User: The target is an HTH tetR-type domain-containing protein.

Target sequence: MGRTSDAKEKILAAARSLIEARGYSALGVAEICTAAGVPKGSFYHFFDSKESLALAVVDEHWAAQKRDWTRVLEGDAAPLDRLRQLFEQTEAAQHTAQQGCGTVSGCLFGNLTLELSNQTEAVRARLQEIFEAQIDMVESVVAEARERGDATVTDTREAARAVVAQLEGQVLFAKLYNNTGRLSPLWHNCRALLGATAA

Starting nanobody, numbered sequentially: QVQLVESGGGLVQAGGSLRLSCAASGSISNFYFMGWYRQAPGKQRELVAAINRAGIINYADSVKGRFTISRDNAKNTVYLQMNSLKPGDTAVYYCNLVKLTDVPAEHYWGQGTQVTVSS

Predicted complex (target, then binder):
């Protein structure tokens, strides 16, 4: 009853942290259940496969990230300031994750894109949807910045795609060098991508 | 709201041991990580040890091999076993739980417990 609901949450939480630390492909169901503190049979009660677990982890993370991105990008500050706030919050989250694990975790979506896109179509398709949604959200802010004269870019969709790619690339490098300071150029580089006229 | 209460601090001779406990008022199993920080007079609060929800542990270099972090999810308790204590370990020790699913990260802190290591 309460144990069954609690078990699913424990499996998801443990899986998320193990995927961050070790990647998806190397993990076994038994290892995940051990980390979660649940019997192995509990896994198959909730999840048909390791793939369905991965999709559930992705969906849970996206739901939380979408709330956070919405709060920041649809806030009251000027559009380019909202983008700067998003980058600052990304850096802070990577730093907090590093404190917990000793290493920069990277972006879950970026990490799984690199590991699984050529191997599991369902995960590839879901990550495509998520990145397109992120690009949509950034594009709305870029379009607003252009309408205000704060940015000079002509193709707002391609500019937004470039911003998301820059964010993912710098997070990848922060992970590569185990140094969240690698995210510090992100704001400067994005201003250049957008042809920003304001500071 | 999760409340944290530390215990186990005190005065100990160099080379001695102490075990700190941190009792949480609610479940700790889904926090991103839980850990111990310390603050010596005139210094910034620093990480001592952290354990995440998958059991991955991070220690400060200054305590590796001497301190052991552990948890008991059933008792909602985090422990720090401190062996081979040195005068430089003298500080107020704070328990910390971190949520990272919402940004900015939410930190929950205990009141702190004094550890004093005499030579």
């Amino acid at each position: 009853m309460g144990r069954t609901s609690d078990a699913k949450e424990k499996i998801l939480a443990a899986a998320r942290s193990l995927i961050e630390a070790r990647g998806y492909s190397a993990l076994g169901v038994a290892e995940i259940c051990t980390a979660a503190g649940v019997p192995k049979g509990s896994f198959y009660h909730f999840f048909d496969s390791k793939e369905s677990l991965a999709l559930a982890v992705v969906d849970e993370h996206w739901a939380a990230q979408k709330r956070d991105w919405t709060r920041v990008l649809e806030g009251d500050a000027a559009p380019l300031d909202r983008l700067r706030q998003l980058f600052e919050q990304t850096e802070a989250a990577q730093h907090t994750a590093q404190q917990g694990c000793g290493t920069v975790s990277g972006c879950l979506f970026g990490n799984l894109t690199l590991e699984l896109s050529n191997q599991t179509e369902a995960v590839r398709a879901r990550l495509q949807e998520i990145f397109e949604a992120q690009i949509d959200m950034v594009e709305s802010v870029v379009a607003e910045a252009r309408e205000r004269g704060d940015a000079t870019v002509t193709d707002t969709r391609e500019a937004a795609r470039a911003v998301v790619a820059q964010l993912e690339g710098q997070v990848l490098f922060a992970k590569l060098y185990n140094n969240t300071g690698r995210l510090s150029p992100l704001w400067h580089n994005c201003r250049a991508l957008l042809g920003a006229t304001a500071a | 709201q999760v409340q944290l209460v530390e215990s186990g601090g005190g005065l100990v001779q160099a080379g001695g041991s102490l075990r700190l406990s941190c009792a949480a008022s609610g479940s700790i199993s889904n926090f991103y990580f839980m850990g111990w920080y310390r603050q010596a007079p005139g210094k910034q609060r620093e990480l001592v040890a952290a354990i995440n929800r998958a059991g991955i542990i991070n220690y400060a270099d200054s305590v590796k091999g001497r301190f052991t972090i552990s948890r008991d999810n059933a008792k909602n308790t985090v422990y720090l076993q401190m062996n081979s204590l040195k005068p430089g370990d003298t500080a107020v020790y704070y328990c910390n739980l971190v949520k990272l699913t919402d940004v900015p990260a939410e930190h929950y802190w205990g009141q702190g417990t004094q550890v004093t290591v005499s030579s």

All structures and outcomes here are computed predictions about the interface, not measurements.

For the first trial, should I expect Y32->R in the binder's CDR1 to boost binding?

Advisor: No, expect a large decline. Y32 hydrogen-bonds to target E20 and rests against A97, whereas the arginine variant cannot be placed reliably. Arginine could in principle pair with E20, so the aromatic ring may matter more than a complementary charge.

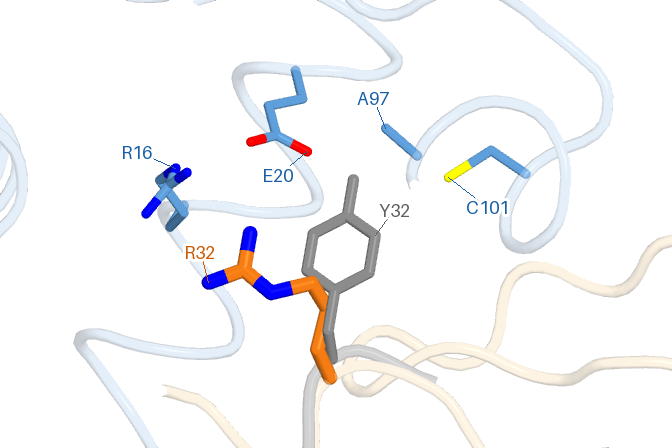
Y32->R overlaid on the parent's pose, with the old side chain gray, the new one orange, and target R16, E20, A97 and C101 blue. Dashes in these pictures mark polar contacts in a single prediction; the discussion ignores those that don't recur across predictions.

User: Would swapping the parent sequence for N30->R/N58->S improve our hit?

Advisor: No, a major setback is predicted. In CDR1, N30 only grazes target E9, K10 and A13. In CDR2, N58 hydrogen-bonds to the backbone of target Q99 and lies against C101 and G102. The variant has no dependable pose, and neither mutation can be blamed alone.

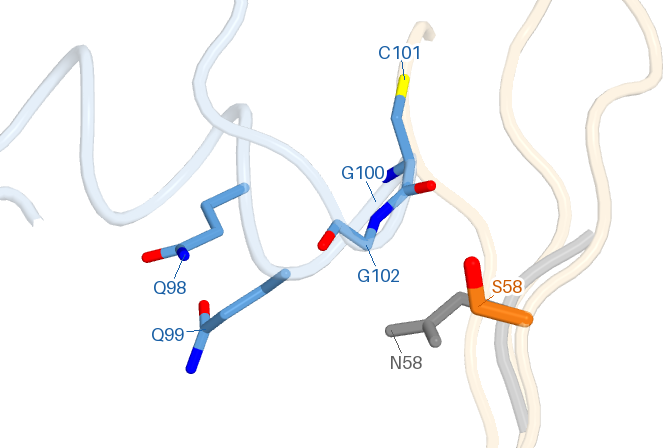
N58->S overlaid on the parent's pose, beside target Q98 through G102.

User: Is N52->D/N58->D predicted to be the better binder?

Advisor: No, it is predicted far worse. N52, also in CDR2, brushes target S17 and C101, while N58 holds the target's Q99 backbone. With both changed, no convincing complex emerges. Aspartate's side chain cannot donate a hydrogen bond as asparagine's does, which may contribute.

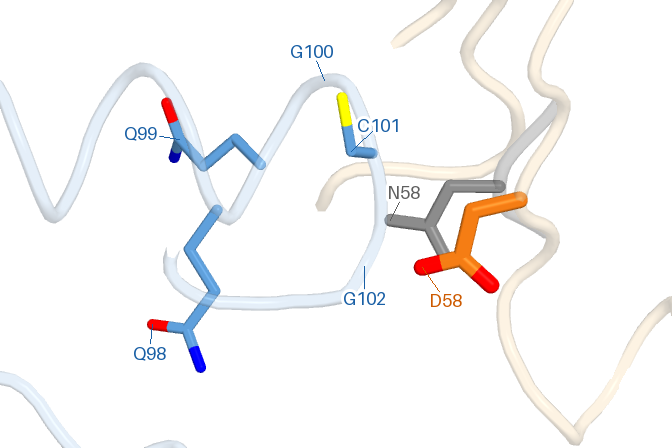
N58->D superposed on the parent's pose, with target Q99, C101 and G102.

User: Should I expect S29->Y/N30->F in CDR1 to boost binding?

Advisor: Yes, a boost is predicted, and this becomes the parent sequence. The original residues hardly reach the target. Now Y29 hydrogen-bonds to the backbone of target K10 and lies against K10 and A36, while F30 covers target E9 and K10. The larger rings plausibly bury more helix surface, though the mutations share the credit.

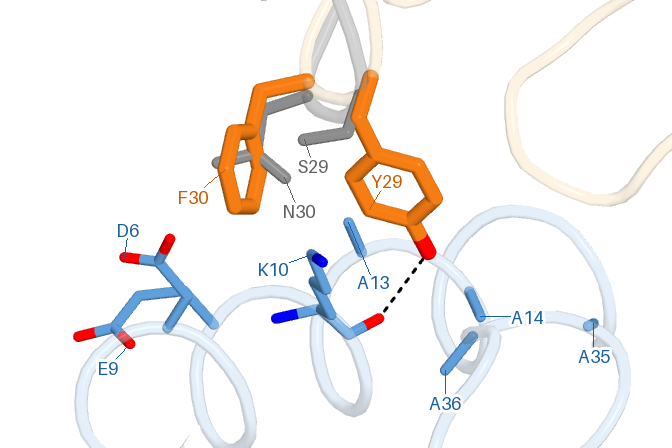
S29->Y/N30->F with target E9, K10, A13 and A36.

User: Would moving to N52->R/V103->L improve our hit?

Advisor: No, expect a severe setback. N52 makes only glancing contact, while V103 in CDR3 sits against target D68 and hydrogen-bonds to it through its own backbone. The variant lacks a trustworthy pose, so the contacts cannot tell us which mutation hurts.

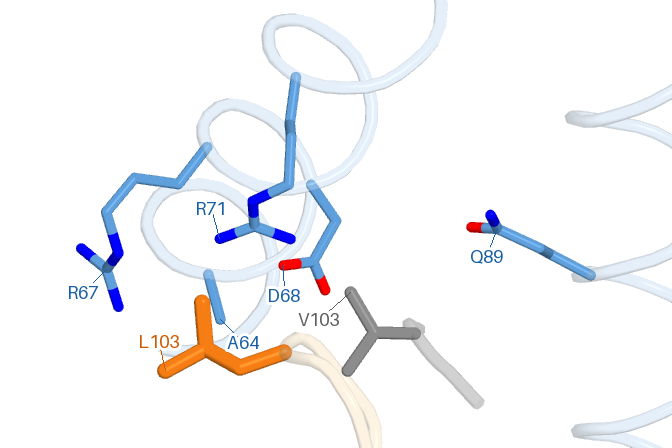
V103->L overlaid on the parent's pose, near target D68, R71 and Q89.

User: Is the R53->G variant, in CDR2, predicted to bind better?

Advisor: No, it is predicted much worse. R53 rests on target A13 and hydrogen-bonds to its backbone and to S17. Glycine scarcely meets target A14, S17 and A35. Binder N73 gains a bond to the target's A35 backbone, but Y29 loses its bond to target K10 and F30 its packing there, suggesting that R53 also helps position the binder.

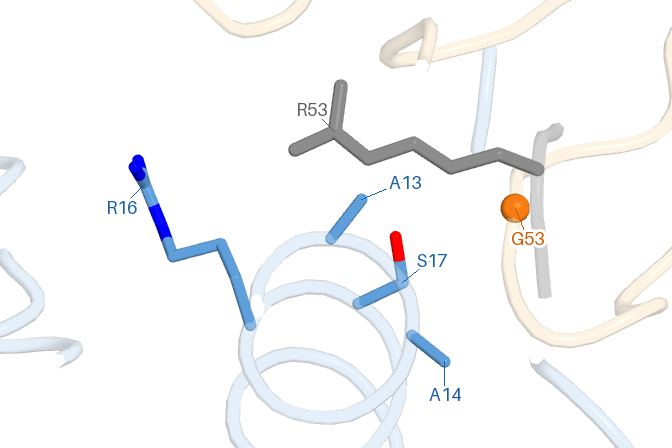
R53->G with target A13, A14, R16 and S17.

User: Should I expect N58->R to boost binding?

Advisor: No, expect a steep decline. Replacing N58 alone is enough to leave the binder without a reliable placement. Its short amide reaches the backbone of target Q99 while fitting against C101 and G102, an arrangement that a long, charged arginine probably cannot reproduce.

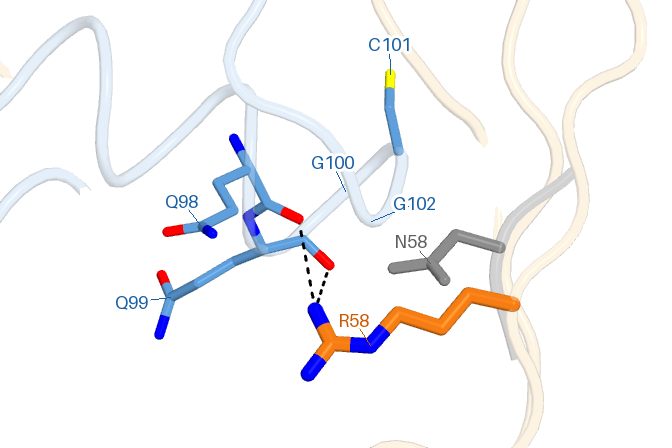
N58->R with target Q98 through G102.

User: Would swapping the parent sequence for V103->I improve our hit?

Advisor: Yes, an improvement is predicted, and the mutation carries forward. I103 keeps valine's packing and backbone hydrogen bond with target D68, adding a backbone bond to R71 and contact with Q89. Binder T101 and D102 also engage target H61. Isoleucine may fill more space while preserving valine's beta branching. Leucine lacks that branching, but its trial also includes N52->R, which clouds the comparison.

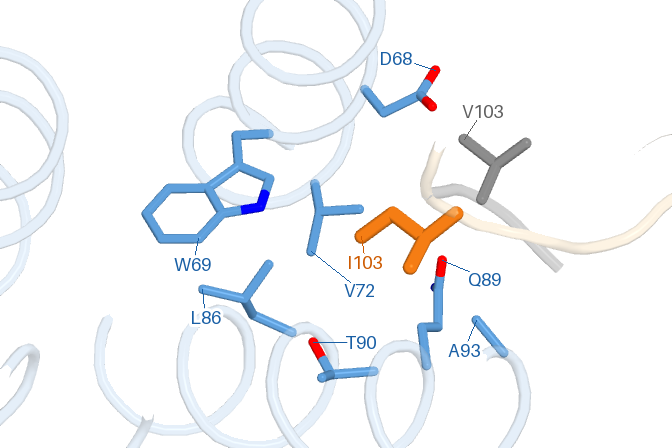
V103->I with target D68, L86, Q89 and T90.

User: Is R53->I predicted to be the better binder?

Advisor: No, it is predicted far worse. Isoleucine still touches target A13 but cannot make arginine's hydrogen bonds to that backbone and S17. Binder N52 picks up target S17, yet CDR3 loses contacts with target H61 and Q65. Together with glycine, this suggests the position needs both reach and hydrogen-bond donors, even with the target's positive R16 nearby.

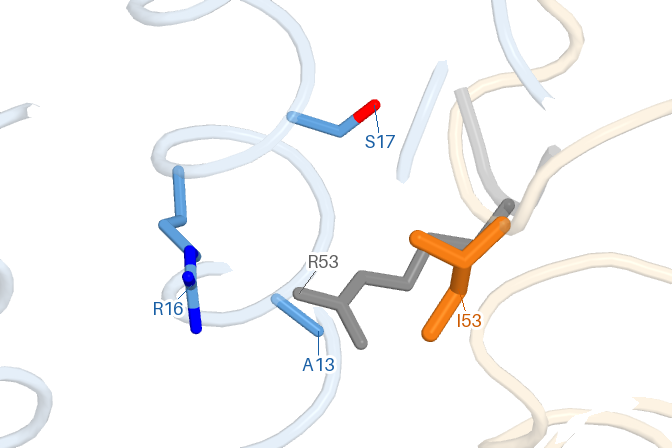
R53->I with target A13, R16 and S17.

User: Should I expect a boost from N58->L?

Advisor: No, expect a sharp drop in binding. Leucine is close to asparagine in size, but its side chain cannot hydrogen-bond to the backbone of target Q99, and no credible pose results. Every replacement at this position fares similarly, pointing to a need for the amide itself.

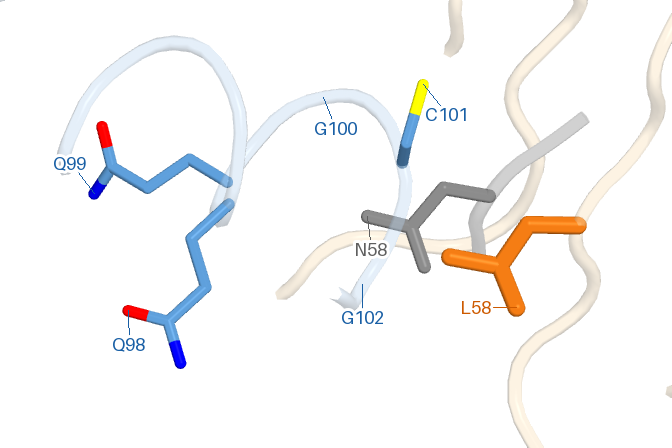
N58->L with target Q99, G100, C101 and G102.

User: Would adopting L100->F in CDR3 improve our hit?

Advisor: No, a setback is predicted. L100 nestles against target A93 and A97, whereas phenylalanine keeps only A93. A rigid, flat ring seems to fit this alanine patch less well than a branched aliphatic side chain.

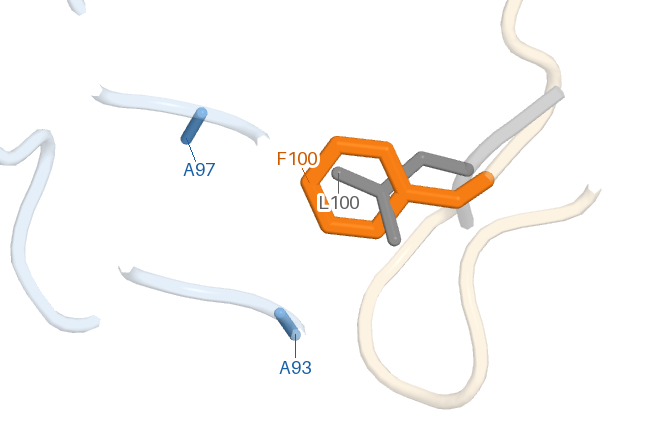
L100->F with target A93 and A97.

User: Is the Y29->K variant predicted to be the better binder?

Advisor: No, it is predicted much worse. Lysine forms a salt bridge with target E9 but gives up tyrosine's hold on K10 and A36. Binder F30 also leaves target E9 and K10 for E60. The new charge pair, even with extra CDR2 packing, apparently cannot compensate for that rearrangement.

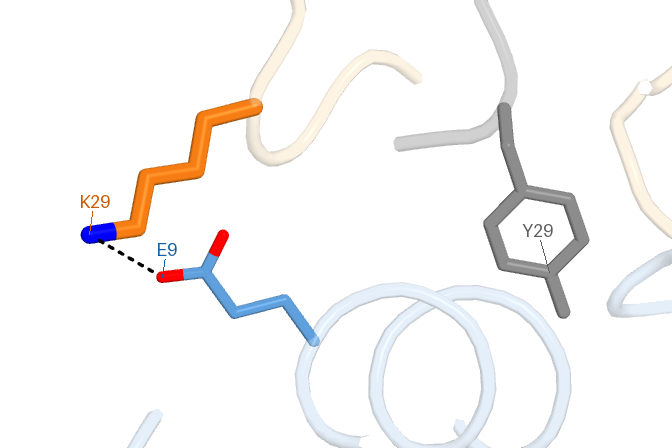
Y29->K beside target E9, with the parent overlaid on the variant's pose.

User: Should I expect P104->F in CDR3 to boost binding?

Advisor: Yes, expect a boost, making this the new parent sequence. Proline only skims target R71 and Q89, while phenylalanine presses against D68, R71, V72 and Q89. Binder T101 trades its hydrogen bond with target H61 for one with D68, and binder D102 gains bonds to both. The ring probably covers unused surface and helps seat the loop.

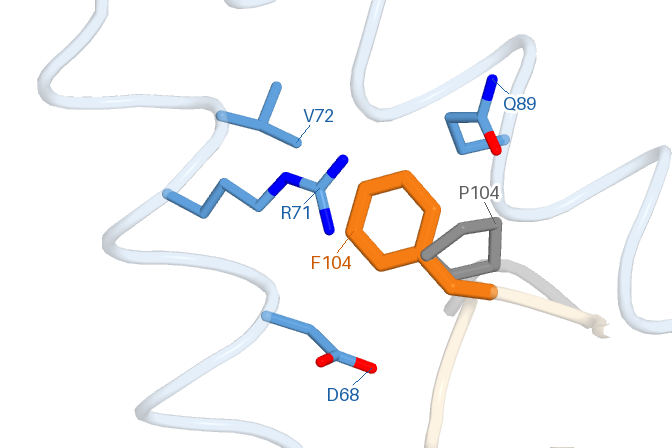
P104->F with target D68, R71, V72 and Q89.

User: Would swapping that parent sequence for D102->R improve our hit?

Advisor: No, a large setback is predicted. In CDR3, D102 hydrogen-bonds to target H61, Q65 and W69, and through its backbone to D68. Arginine removes the like-charge pairing with target D68, touches Q65 and C107, and forms a salt bridge with E168, but loses those hydrogen bonds. The bonds from binder I103 to target D68 and from binder R53 to target S17 also disappear, so the longer side chain may unseat its neighbours.

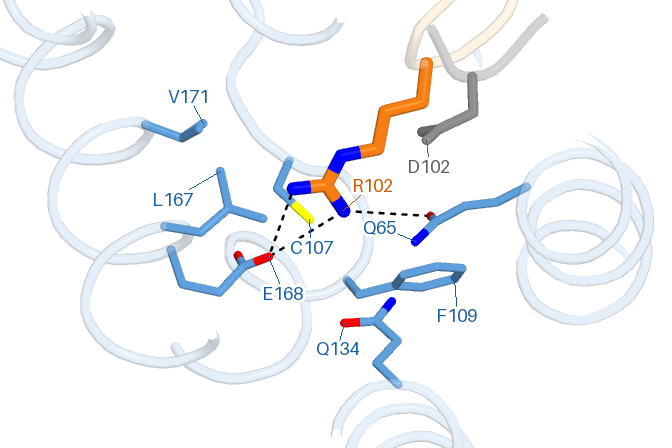
D102->R with target Q65, C107 and E168.

User: Is V98->Y, in the binder's CDR3, predicted to bind better?

Advisor: No, it is predicted worse. Valine hardly reaches target T96, while tyrosine lies against it and hydrogen-bonds to its backbone. However, binder F33 loses its own contact there, and framework residues Y37 and L47 let go of target Q99. The added bulk seems to displace more than it contributes.

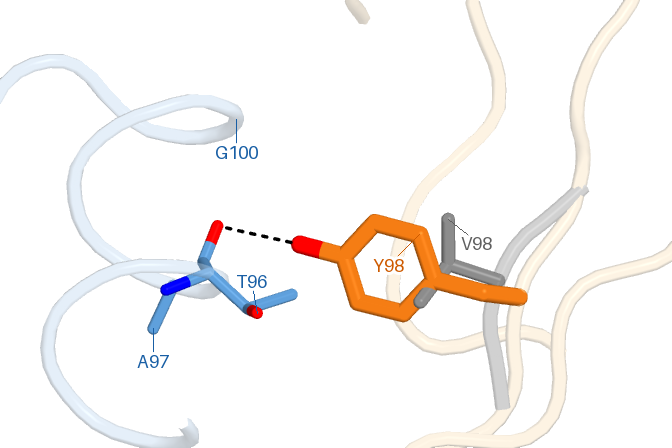
V98->Y with target T96, A97 and G100.

User: Should I expect D102->E to boost binding?

Advisor: No, expect a decline. Glutamate preserves the charge, but of aspartate's contacts it keeps only the packing against target Q65. Binder I103 again loses its backbone bond to target D68. As with arginine, extra length is a plausible cause.

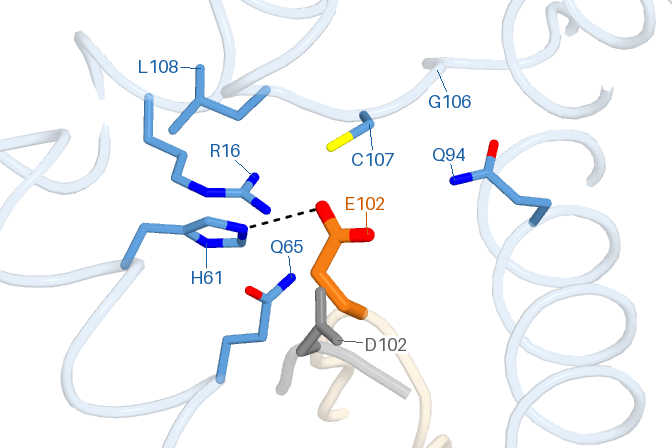
D102->E with target H61, Q65 and C107.

User: Would switching to F33->Y/D102->S improve our hit?

Advisor: No, it is predicted to be a lateral change, so the parent sequence stays. In CDR1, Y33 keeps phenylalanine's contacts with target Q99 and G100 but loses T96, which binder L100 picks up. S102 drops the bonds to target H61, Q65 and W69, yet still touches Q65 and D68 and keeps its backbone bond to D68, without the charge repulsion. Compactness may matter more here than aspartate's side-chain bonds, although the two mutations could offset each other.

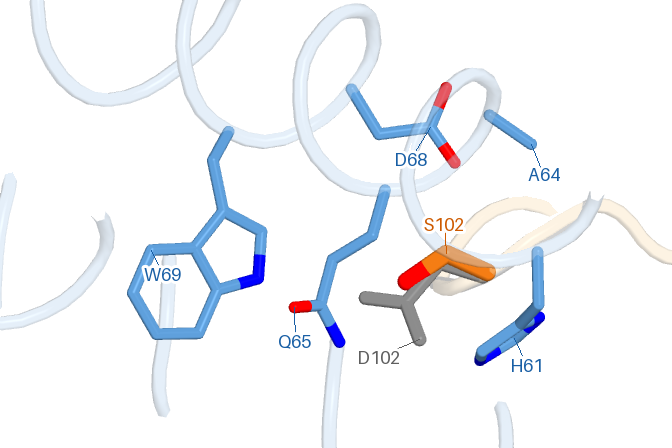
D102->S with target H61, Q65, D68 and W69.

User: Which design comes out best overall?

Advisor: The S29->Y/N30->F/V103->I/P104->F variant, which has a confidently modelled interface and is predicted to bind far better than the start.

Its sequence: QVQLVESGGGLVQAGGSLRLSCAASGSIYFFYFMGWYRQAPGKQRELVAAINRAGIINYADSVKGRFTISRDNAKNTVYLQMNSLKPGDTAVYYCNLVKLTDIFAEHYWGQGTQVTVSS

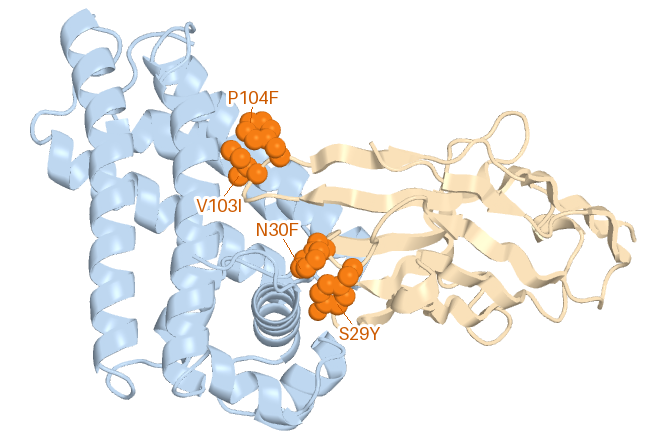
The whole complex, with the target pale blue, the binder pale orange and the S29->Y/N30->F/V103->I/P104->F side chains as orange spheres.

User: What does this target want from a binder?

Advisor: The predictions favor added hydrophobic packing around preserved polar anchors. In CDR1, that means aromatic residues at 29 and 30, introduced together, against target E9, K10 and A36, with binder Y32 kept for target E20. In CDR2, they favor the long hydrogen-bond donor R53 for target A13 and S17, and the short amide N58 for the target's Q99 backbone. In CDR3, they favor aliphatic L100 against target A93 and A97, a compact polar residue at 102, and I103 and F104 against the target surface around D68 and Q89.

They disfavor replacing binder Y32, R53 or N58, lengthening the side chain at 102, and placing rings at 98 or 100. New salt bridges from binder positions 29 or 102 are also best avoided, since in these predictions they come at the expense of existing packing and hydrogen bonds.